# Antibody Fv designs against dynein light chain

The target is a eukaryotic dynein light chain, a small subunit of the dynein motor complex. The binder is an antibody Fv with heavy (HC) and light (LC) variable domains.

Target sequence: MASEKSDSKQEAQIKSADMSDEMQAEAIEVAQQAMEQFTIEKDIAQYIKKEFDSRKGATWHCIVGRNFGSFVTHETKHFIYFYLGHCAILLFKTQ

Starting design: VH: EVQLVESGGGLVQPGGSLRLSCAASGFTLGFYSMHWVRQAPGKGLEWVASISRNGSKTYYADSVKGRFTISADTSKNTAYLQMNSLRAEDTAVYYCARRLANFGFWYWGQGTLVTVSS VL: DIQMTQSPSSLSASVGDRVTITCRASQSISSYLAWYQQKPGKAPKLLIYSASRLKSGVPSRFSGSRSGTDFTLTISSLQPEDFATYYCQQNYSRPLTFGQGTKVEIK

A model of the two together, with the target as the first chain:
């Protein structure tokens, strides 16, 4: 069971960011909340995207996986790429 | 900008009751856990109570459990601390604070003083 | 409950001195430790989160580190505005607990 996520010792590893330190911390919080509830990568990504749209306004995009390349155009100060556990998480805003 | 403004502090006799308010602006309160932290005069900080995001769970320090109740009204973007059966040792400045993940309290109000004395 | 033992309880130092404040957790808290600065009559202010991450707007003379359950706040060159009380706090589990504070006085 993955029910022990609330006891996880896993810490986020920021790989690349154009984002305030507070918003980076919030992205990590929302990702932790998503991974407590979901194990399937698309469900994790959907949760994070929807939560950020609700908290911060549209339009956010989120990709969750293990091994992927990406190149995106994003709104200034609204981009983060980080690992949490074994998930790579890309979160960014357009428009 | 995020702001937290406490109100409702004052002088109250032992055994009395008081309700503190924490008016939030610049964010939607229901997305975050909200906390009360107090500081007795000349003393350190003590976490008192918290309410989870969406209000689903509440937590209390043992020193206040059964006497204090934390709540939130999302339509007013305000958190509350109902304090009953007040004791002299409850005398403190009460801060509301917004916690972010396991990263601590990122925003604090300026506090409201509660004095419990006869 | 997780006890946070902070030392020293007070210190005096001169402007320009290197100041070190320590905080020990009674059990593992991972890196979930925050440092706060509090000036008289003011609310606490977050300086450092996740043991070593500097909050935006905090001067770079502040730093934090972790060795197991021992945590350190360092001010590399003390400035007059750093006169304050400093608190550590564990964010690992409830009840959330603070160290007793360290009062830094400038000679």
């Amino acid at each position: 069971m993955a029910s022990e996520k609330s006891d996880s010792k896993q810490e986020a590893q920021i790989k690349s960011a154009d984002m305030s330190d507070e918003m980076q911390a919030e992205a990590i919080e929302v990702a932790q909340q998503a991974m407590e509830q979901f194990t399937i990568e698309k469900d994790i990504a959907q949760y994070i995207k929807k939560e950020f749209d609700s908290r911060k306004g549209a339009t956010w995009h989120c990709i969750v996986g293990r091994n992927f390349g990406s190149f995106v155009t994003h709104e200034t100060k609204h981009f983060i790429y980080f690992y949490l556990g074994h998930c790579a998480i890309l979160l960014f805003k357009t428009q | 900008e995020v702001q937290l403004v406490e109100s409702g502090g004052g002088l109250v006799q032992p055994g009395g009751s008081l309700r503190l308010s924490c008016a939030a602006s610049g964010f939607t309160l229901g997305f975050y856990s909200m906390h009360w932290v107090r500081q007795a005069p000349g003393k350190g900080l003590e976490w008192v109570a918290s309410i989870s995001r969406n209000g689903s769970k509440t937590y209390y320090a043992d020193s206040v459990k059964g006497r204090f109740t934390i709540s939130a009204d999302t339509s007013k973007n305000t958190a509350y601390l109902q304090m009953n059966s007040l004791r002299a040792e409850d005398t403190a400045v009460y801060y509301c604070a917004r916690r972010l993940a396991n990263f601590g309290f990122w925003y604090w109000g300026q506090g409201t003083l509660v004095t419990v004395s006869s | 409950d997780i006890q946070m033992t902070q030392s020293p309880s007070s210190l005096s130092a001169s402007v320009g001195d290197r100041v070190t404040i320590t905080c020990r957790a009674s059990q593992s808290i991972s890196s979930y430790l925050a440092w706060y600065q509090q000036k008289p009559g003011k609310a606490p202010k977050l300086l450092i989160y996740s043991a070593s991450r500097l909050k935006s707007g905090v001067p770079s003379r502040f730093s934090g580190s972790r060795s197991g359950t021992d945590f350190t706040l360092t001010i590399s060159s003390l400035q007059p505005e750093d006169f304050a009380t400093y608190y550590c706090q564990q964010n690992y589990s409830r009840p959330l607990t603070f160290g007793q504070g360290t009062k830094v006085e400038i000679k």

The site spans an acidic helix running from Asp21 to Gln33, a second helix carrying Tyr47, Glu51, Ser54 and Arg55, and the N-terminal loop around Lys9 and Glu11. Binder residues are marked HC or LC, and unmarked residues belong to the target. Numbering is sequential along each chain and follows no antibody scheme.

Every structure here, and every gain, loss or tie in binding, is a computed estimate rather than a measurement. Each design is built on and compared with the baseline, the best design up to that point.

## The N-terminal loop and the acidic helix

Design 1 puts glutamate in place of LC Ser31, which hydrogen-bonds to Glu11, and isoleucine in place of LC Tyr92, which rests against Lys9. It is predicted to bind more weakly. LC Glu31 brings its negative charge close to Glu11, and LC Ile92 lies against Ser6. Hydrogen bonds from LC Ser30 to Glu11 and from the HC Ala101 backbone to Glu29 disappear. Repulsion between the glutamates is a likely contributor.

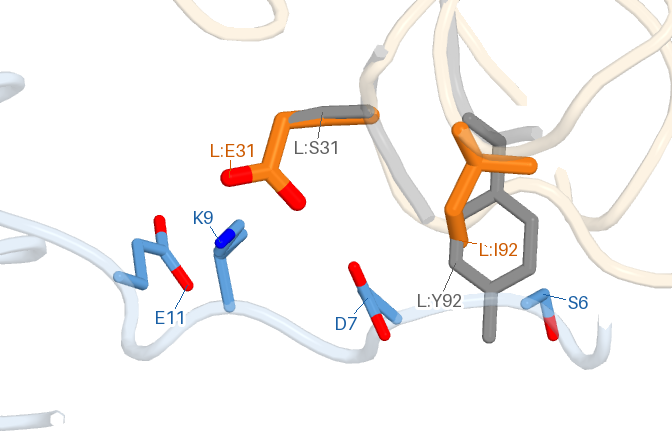
Isoleucine in place of LC Tyr92 and glutamate in place of LC Ser31 near Lys9 and Glu11, with old side chains gray, new ones orange and target residues blue. These views use one predicted model apiece and draw its polar contacts as dashes; a bond that most other predictions lack is treated as absent in the text.

Design 2 has valine in place of HC Phe31 and phenylalanine in place of LC Tyr92, the Lys9 contact. HC Phe31 lies across Ser54 and Arg55 and hydrogen-bonds to Arg55 through its backbone. Predicted binding is much weaker. The valine keeps its Arg55 contacts but misses Ser54, LC Phe92 only grazes Lys5 and Ser6, and the HC Ala101 bond is lost. Reduced packing at both positions may explain the drop.

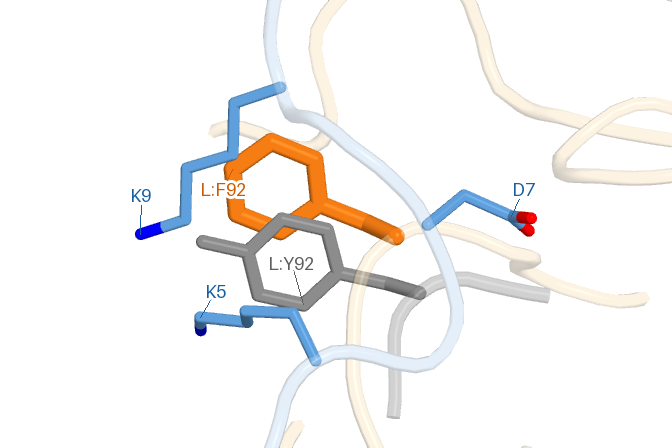
Phenylalanine in place of LC Tyr92, with Lys5, Asp7 and Lys9.

In design 3, phenylalanine goes in place of HC Leu100, which sits on Ala25 and Glu26, and isoleucine in place of HC Tyr107, which lies against Glu22 and hydrogen-bonds to it. The pair is predicted to bind more weakly. HC Phe100 covers the same residues as the leucine, but HC Ile107 hardly reaches Glu22. Losing the tyrosine's contacts probably outweighs new hydrogen bonds from LC Tyr32 to the Glu11 backbone and from LC Arg53 to Gln24.

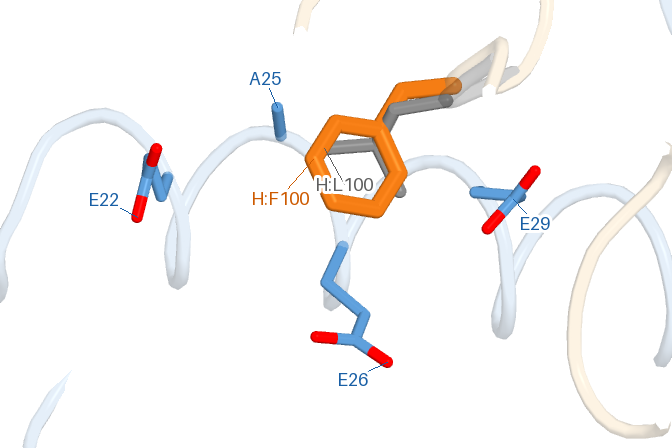
Phenylalanine in place of HC Leu100, with Glu22, Ala25, Glu26 and Glu29.

Design 4 carries phenylalanine in place of HC Tyr32 and threonine in place of LC Ser30. The tyrosine hydrogen-bonds to Glu26 and contacts both Glu26 and Arg55, while the serine bonds to Glu11. Weaker binding is predicted. LC Thr30 preserves its bond, whereas HC Phe32 retains only the packing on Glu26. The missing hydroxyl, a good donor to a carboxylate, is the likelier cause.

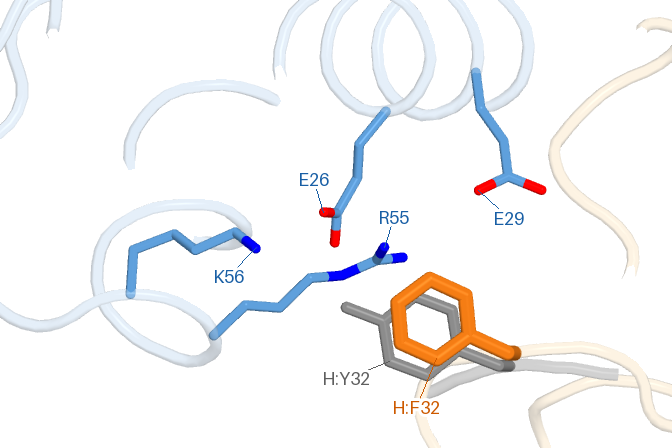
Phenylalanine in place of HC Tyr32, with Glu26, Glu29, Arg55 and Lys56.

Design 5 uses glycine in place of HC Leu100, over Ala25 and Glu26, and aspartate in place of LC Tyr49, a framework residue that brushes Asp21. It is predicted to bind far more weakly, and no reliable bound structure emerges from which to read contacts. Plausibly, glycine leaves a gap and loosens CDR-H3, while aspartate adds negative charge beside an acidic helix.

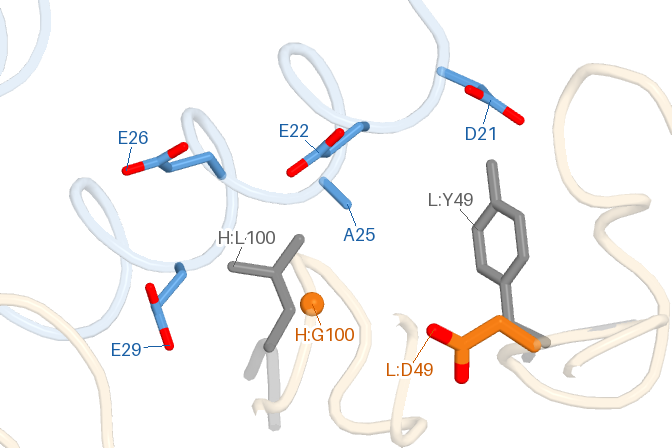
Glycine in place of HC Leu100 and aspartate in place of LC Tyr49, laid onto the baseline's pose beside Asp21, Ala25 and Glu26.

Design 6 places asparagine at the same position, in place of HC Leu100, with valine in place of HC Phe103, which covers Ala25 and Ile28. The predicted loss of binding is large. HC Asn100 merely skims Glu22, HC Val103 reaches Ala25 but not Ile28, and HC Trp106 comes off Ala25. LC Arg53 gains a bond to Gln24, but this nonpolar patch seems to need bulkier hydrophobic cover.

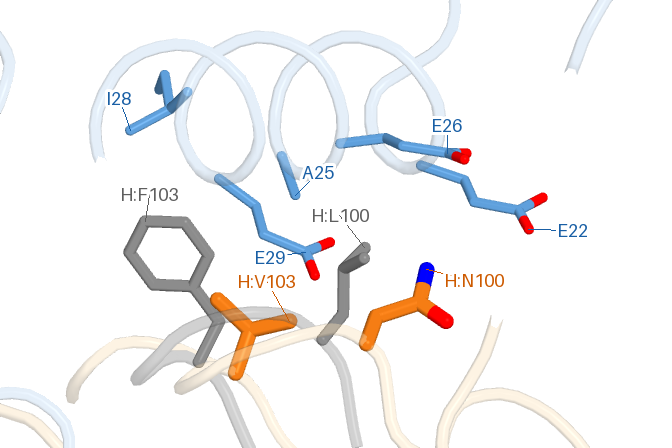
Asparagine in place of HC Leu100 and valine in place of HC Phe103, with Glu22, Ala25, Glu26 and Ile28.

## The second helix and its neighbors

Design 7 has tyrosine in place of HC Phe31, on Ser54 and Arg55, and asparagine in place of LC Leu54, which just reaches Asp21. Predicted binding is essentially unchanged, and the starting design remains the baseline. HC Tyr31 reproduces the phenylalanine's contacts, and LC Asn54 stays peripheral. The ring appears to do the work, with no evident use for the hydroxyl.

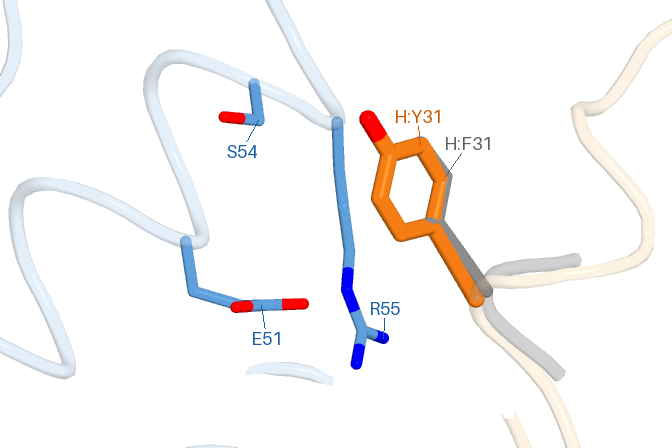
Tyrosine in place of HC Phe31, with Glu51, Ser54 and Arg55.

Design 8 combines asparagine in place of HC Phe31 with serine in place of HC Arg53. The arginine lies against Gln33, hydrogen-bonds to Tyr47 and forms a salt bridge with Glu51, though it also sits near the like-charged Arg55. This design is predicted to bind more weakly. HC Asn31 holds Arg55 but not Ser54, HC Ser53 scarcely meets Gln33, and the HC Ala101 bond is lost. Both replacements may be too small to span this surface.

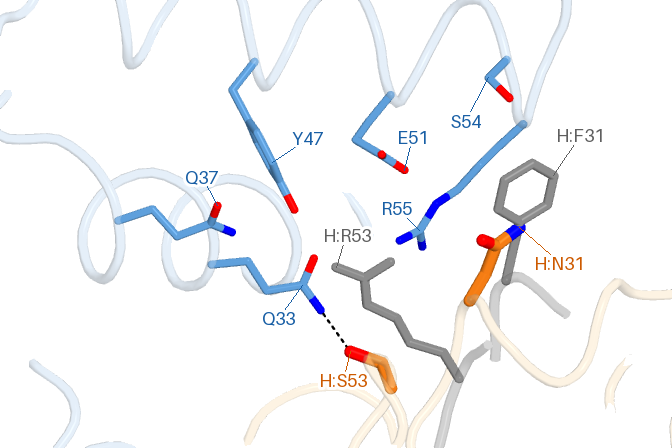
Serine in place of HC Arg53 and asparagine in place of HC Phe31, with Gln33, Tyr47, Glu51, Ser54 and Arg55.

Design 9 repeats tyrosine in place of HC Phe31 and adds methionine in place of HC Phe103, the ring over Ala25 and Ile28. The prediction is for weaker binding. Both new residues keep the old partners, so the contacts do not explain the result. Since HC Tyr31 is tolerated in design 7, suspicion falls on the methionine, which is more flexible than a ring.

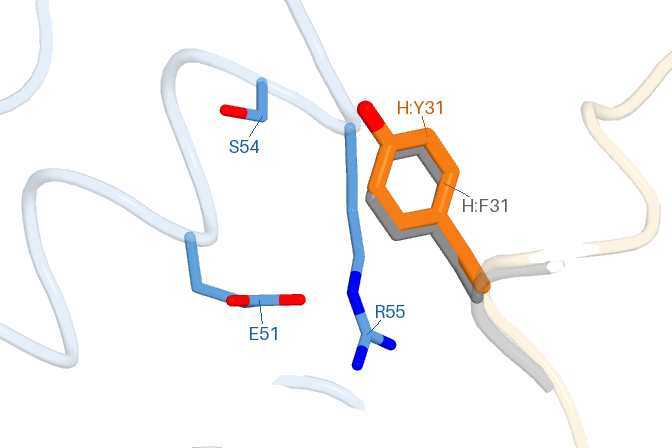
Tyrosine in place of HC Phe31, beside Glu51, Ser54 and Arg55.

In design 10, isoleucine goes in place of HC Phe31, the Ser54 and Arg55 contact, and asparagine in place of LC Ser30, a hydrogen-bond partner of Glu11. It is predicted to bind more weakly. HC Ile31 only brushes Arg55, and LC Asn30 makes little contact with Glu11. The bonds from HC Arg53 to Tyr47 and HC Ala101 to Glu29 also vanish. A branched side chain seems a poor substitute for a flat ring, though either edit could contribute.

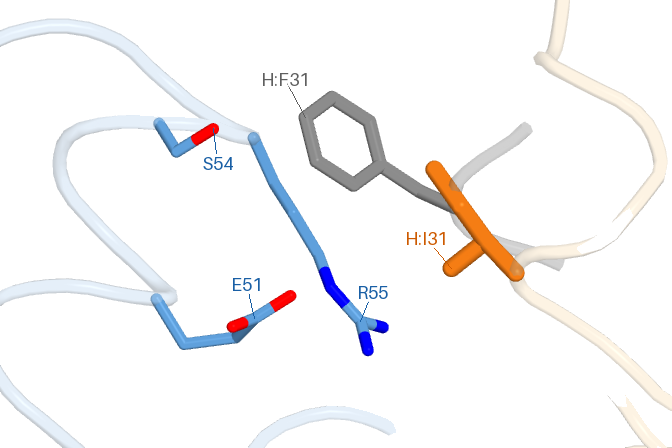
Isoleucine in place of HC Phe31, with Glu51, Ser54 and Arg55.

## CDR-H3 and the surrounding loops

Design 11 puts glutamine in place of HC Asn102, which grazes Gln32, and phenylalanine in place of HC Trp106, which spans Asp21, Glu22 and Ala25. Binding is predicted to weaken. HC Gln102 gains a hydrogen bond to Gln32, but HC Phe106 covers only Glu22, and HC Arg53 loses its bond to Tyr47. The new polar contact apparently cannot make up for these losses.

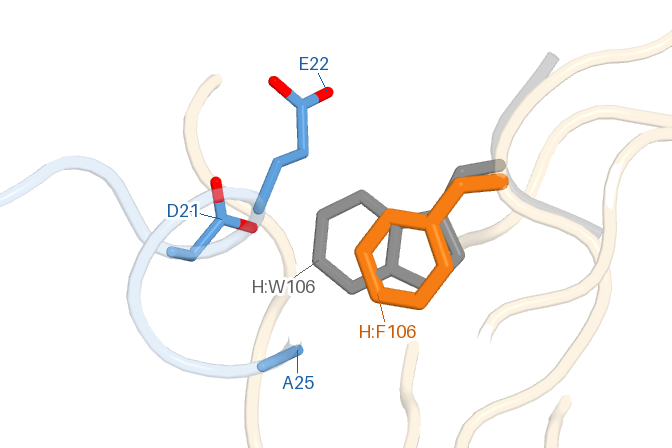
Phenylalanine in place of HC Trp106, with Asp21, Glu22 and Ala25.

Design 12 has lysine in place of HC Arg53, the partner of Gln33, Tyr47 and Glu51, and tryptophan in place of HC Tyr107, which bonds to Glu22. The result is weaker predicted binding. HC Lys53 loses those partners yet keeps a positive charge near Arg55. HC Trp107 rests on Glu22 without a hydrogen bond, and the salt bridge from HC Arg98 to Glu22 breaks. Uncompensated repulsion and a looser hold on Glu22 may both matter.

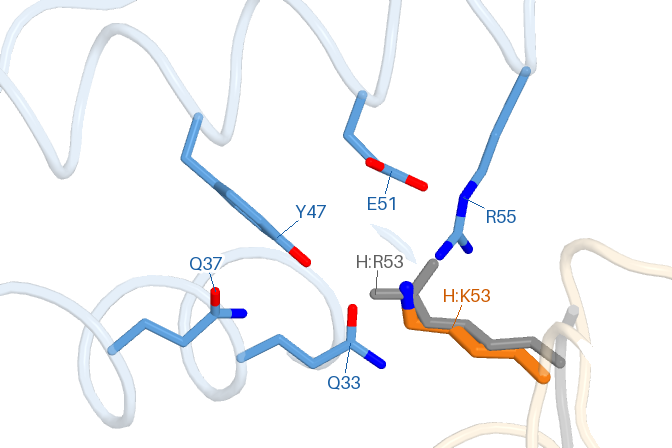
Lysine in place of HC Arg53, with Gln33, Tyr47, Glu51 and Arg55.

Design 13 carries tyrosine in place of HC Leu100, over Ala25 and Glu26, and isoleucine in place of LC Tyr49, at the edge of Asp21. It is predicted to bind more tightly and becomes the baseline, with both edits carried forward. HC Tyr100 keeps the leucine's packing, extends it to Glu22 and hydrogen-bonds to that glutamate, which the phenylalanine in design 3 cannot do. LC Ile49 has no persistent target contact. The tyrosine is the more obvious explanation, although neither edit is tested alone.

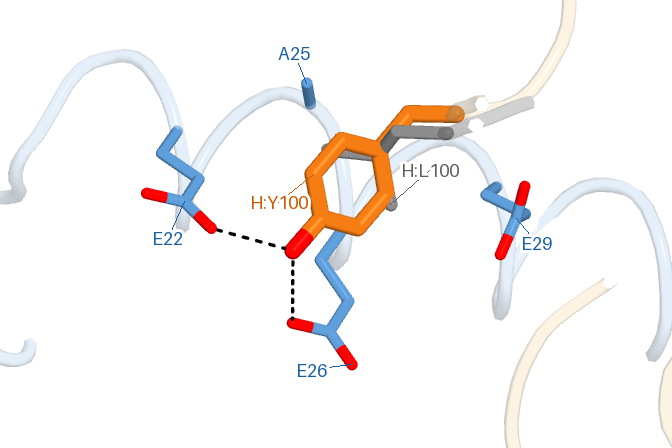
Tyrosine in place of HC Leu100, with Glu22, Ala25, Glu26 and Glu29.

Design 14 uses glutamine in place of HC Arg99, which brushes Glu29, and arginine in place of LC Tyr92, which in this baseline only grazes Asp7. It is predicted to bind about as tightly as before, and neither edit is kept. HC Gln99 remains marginal, LC Arg92 settles against Ser6, and LC Tyr32 loses a bond to the Gln10 backbone. These small changes at the rim may offset each other.

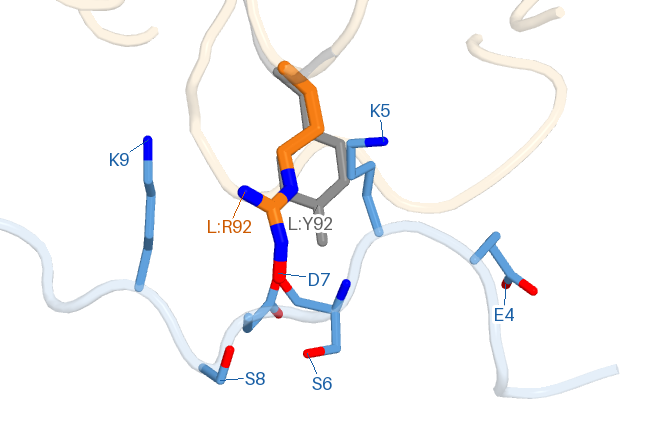
Arginine in place of LC Tyr92, with the target loop from Glu4 to Lys9.

Design 15 puts proline in place of HC Arg98 and lysine in place of LC Arg94, which form salt bridges with Glu22 and Asp7, respectively. Predicted binding falls sharply, and the complex cannot be modelled with confidence. Proline removes a charge and may distort the base of CDR-H3, making it a likelier cause than the charge-preserving lysine, though the two are not separated.

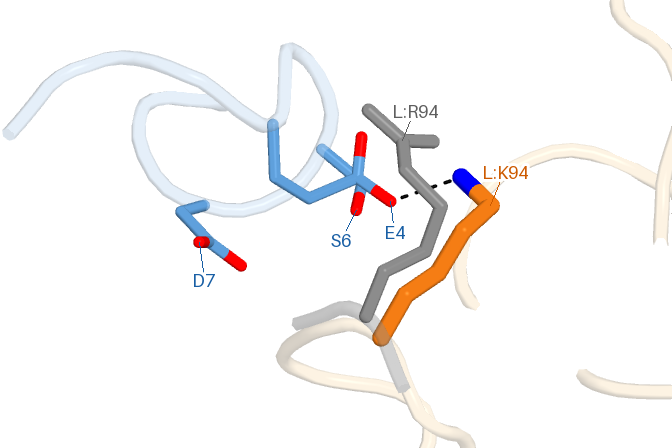
Lysine in place of LC Arg94, with Glu4, Ser6 and Asp7.

Design 16 has histidine in place of HC Arg53 and glycine in place of LC Arg53. The HC arginine bonds to Gln33 and Tyr47, packs against Gln33 and pairs with Glu51 near Arg55, while the LC arginine just skims Ile14 and Gln24. The design is predicted to bind more tightly, and both edits join the baseline. HC His53 keeps only the Gln33 packing, and LC Gly53 makes no lasting contact, so no new interaction at either position explains the gain. Histidine, being largely neutral, may avoid repelling Arg55 while still covering Gln33, a combination that serine and lysine miss. The LC edit could also be responsible.

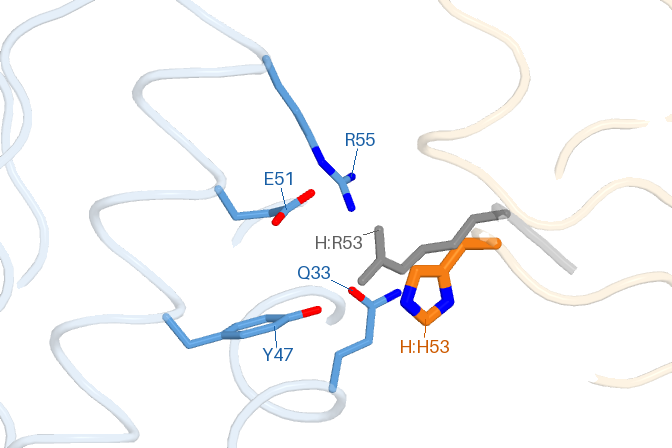
Histidine in place of HC Arg53, with Gln33, Tyr47, Glu51 and Arg55.

## The interface as a whole

Design 16 is the best overall. It carries HC His53, HC Tyr100, LC Ile49 and LC Gly53, has a confidently modelled interface, and is predicted to bind more tightly than the starting design.

Its sequence: VH: EVQLVESGGGLVQPGGSLRLSCAASGFTLGFYSMHWVRQAPGKGLEWVASISHNGSKTYYADSVKGRFTISADTSKNTAYLQMNSLRAEDTAVYYCARRYANFGFWYWGQGTLVTVSS VL: DIQMTQSPSSLSASVGDRVTITCRASQSISSYLAWYQQKPGKAPKLLIISASGLKSGVPSRFSGSRSGTDFTLTISSLQPEDFATYYCQQNYSRPLTFGQGTKVEIK

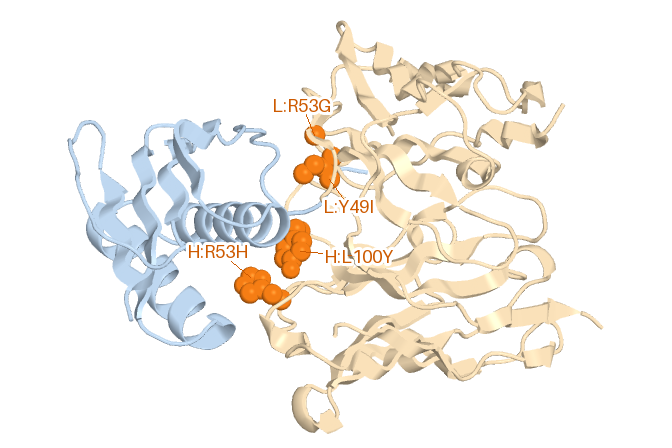
The whole complex, with the target pale blue, the binder pale orange and side chains that differ from the start as orange spheres.

Because the edits come in pairs, preferences at single positions are inferences. On the acidic helix, the predictions favor aromatic cover combined with polar partners for the carboxylates. Glu22 takes a salt bridge from HC Arg98 and hydrogen bonds from HC Tyr100 and HC Tyr107. Glu26 takes the hydroxyl of HC Tyr32, and Glu29 the backbone of HC Ala101. The patch at Ala25 and Ile28 suits large rings such as HC Phe103 and HC Trp106.

Around the second helix, they favor phenylalanine or tyrosine at HC position 31, against Ser54 and Arg55. HC His53 on Gln33 is compatible with tighter predicted binding even without a salt bridge to Glu51. On the N-terminal loop, small hydroxyl side chains at LC positions 30 and 31 suit Glu11, while LC Tyr32 bonds to the backbone and joins LC Tyr92 against Lys9.

The predictions disfavor acidic residues near Glu11 or Asp21, smaller side chains over Ala25 and Ile28, loss of the hydroxyls facing Glu22 and Glu26, nonaromatic residues at HC position 31, serine or lysine at HC position 53, and proline at the base of CDR-H3.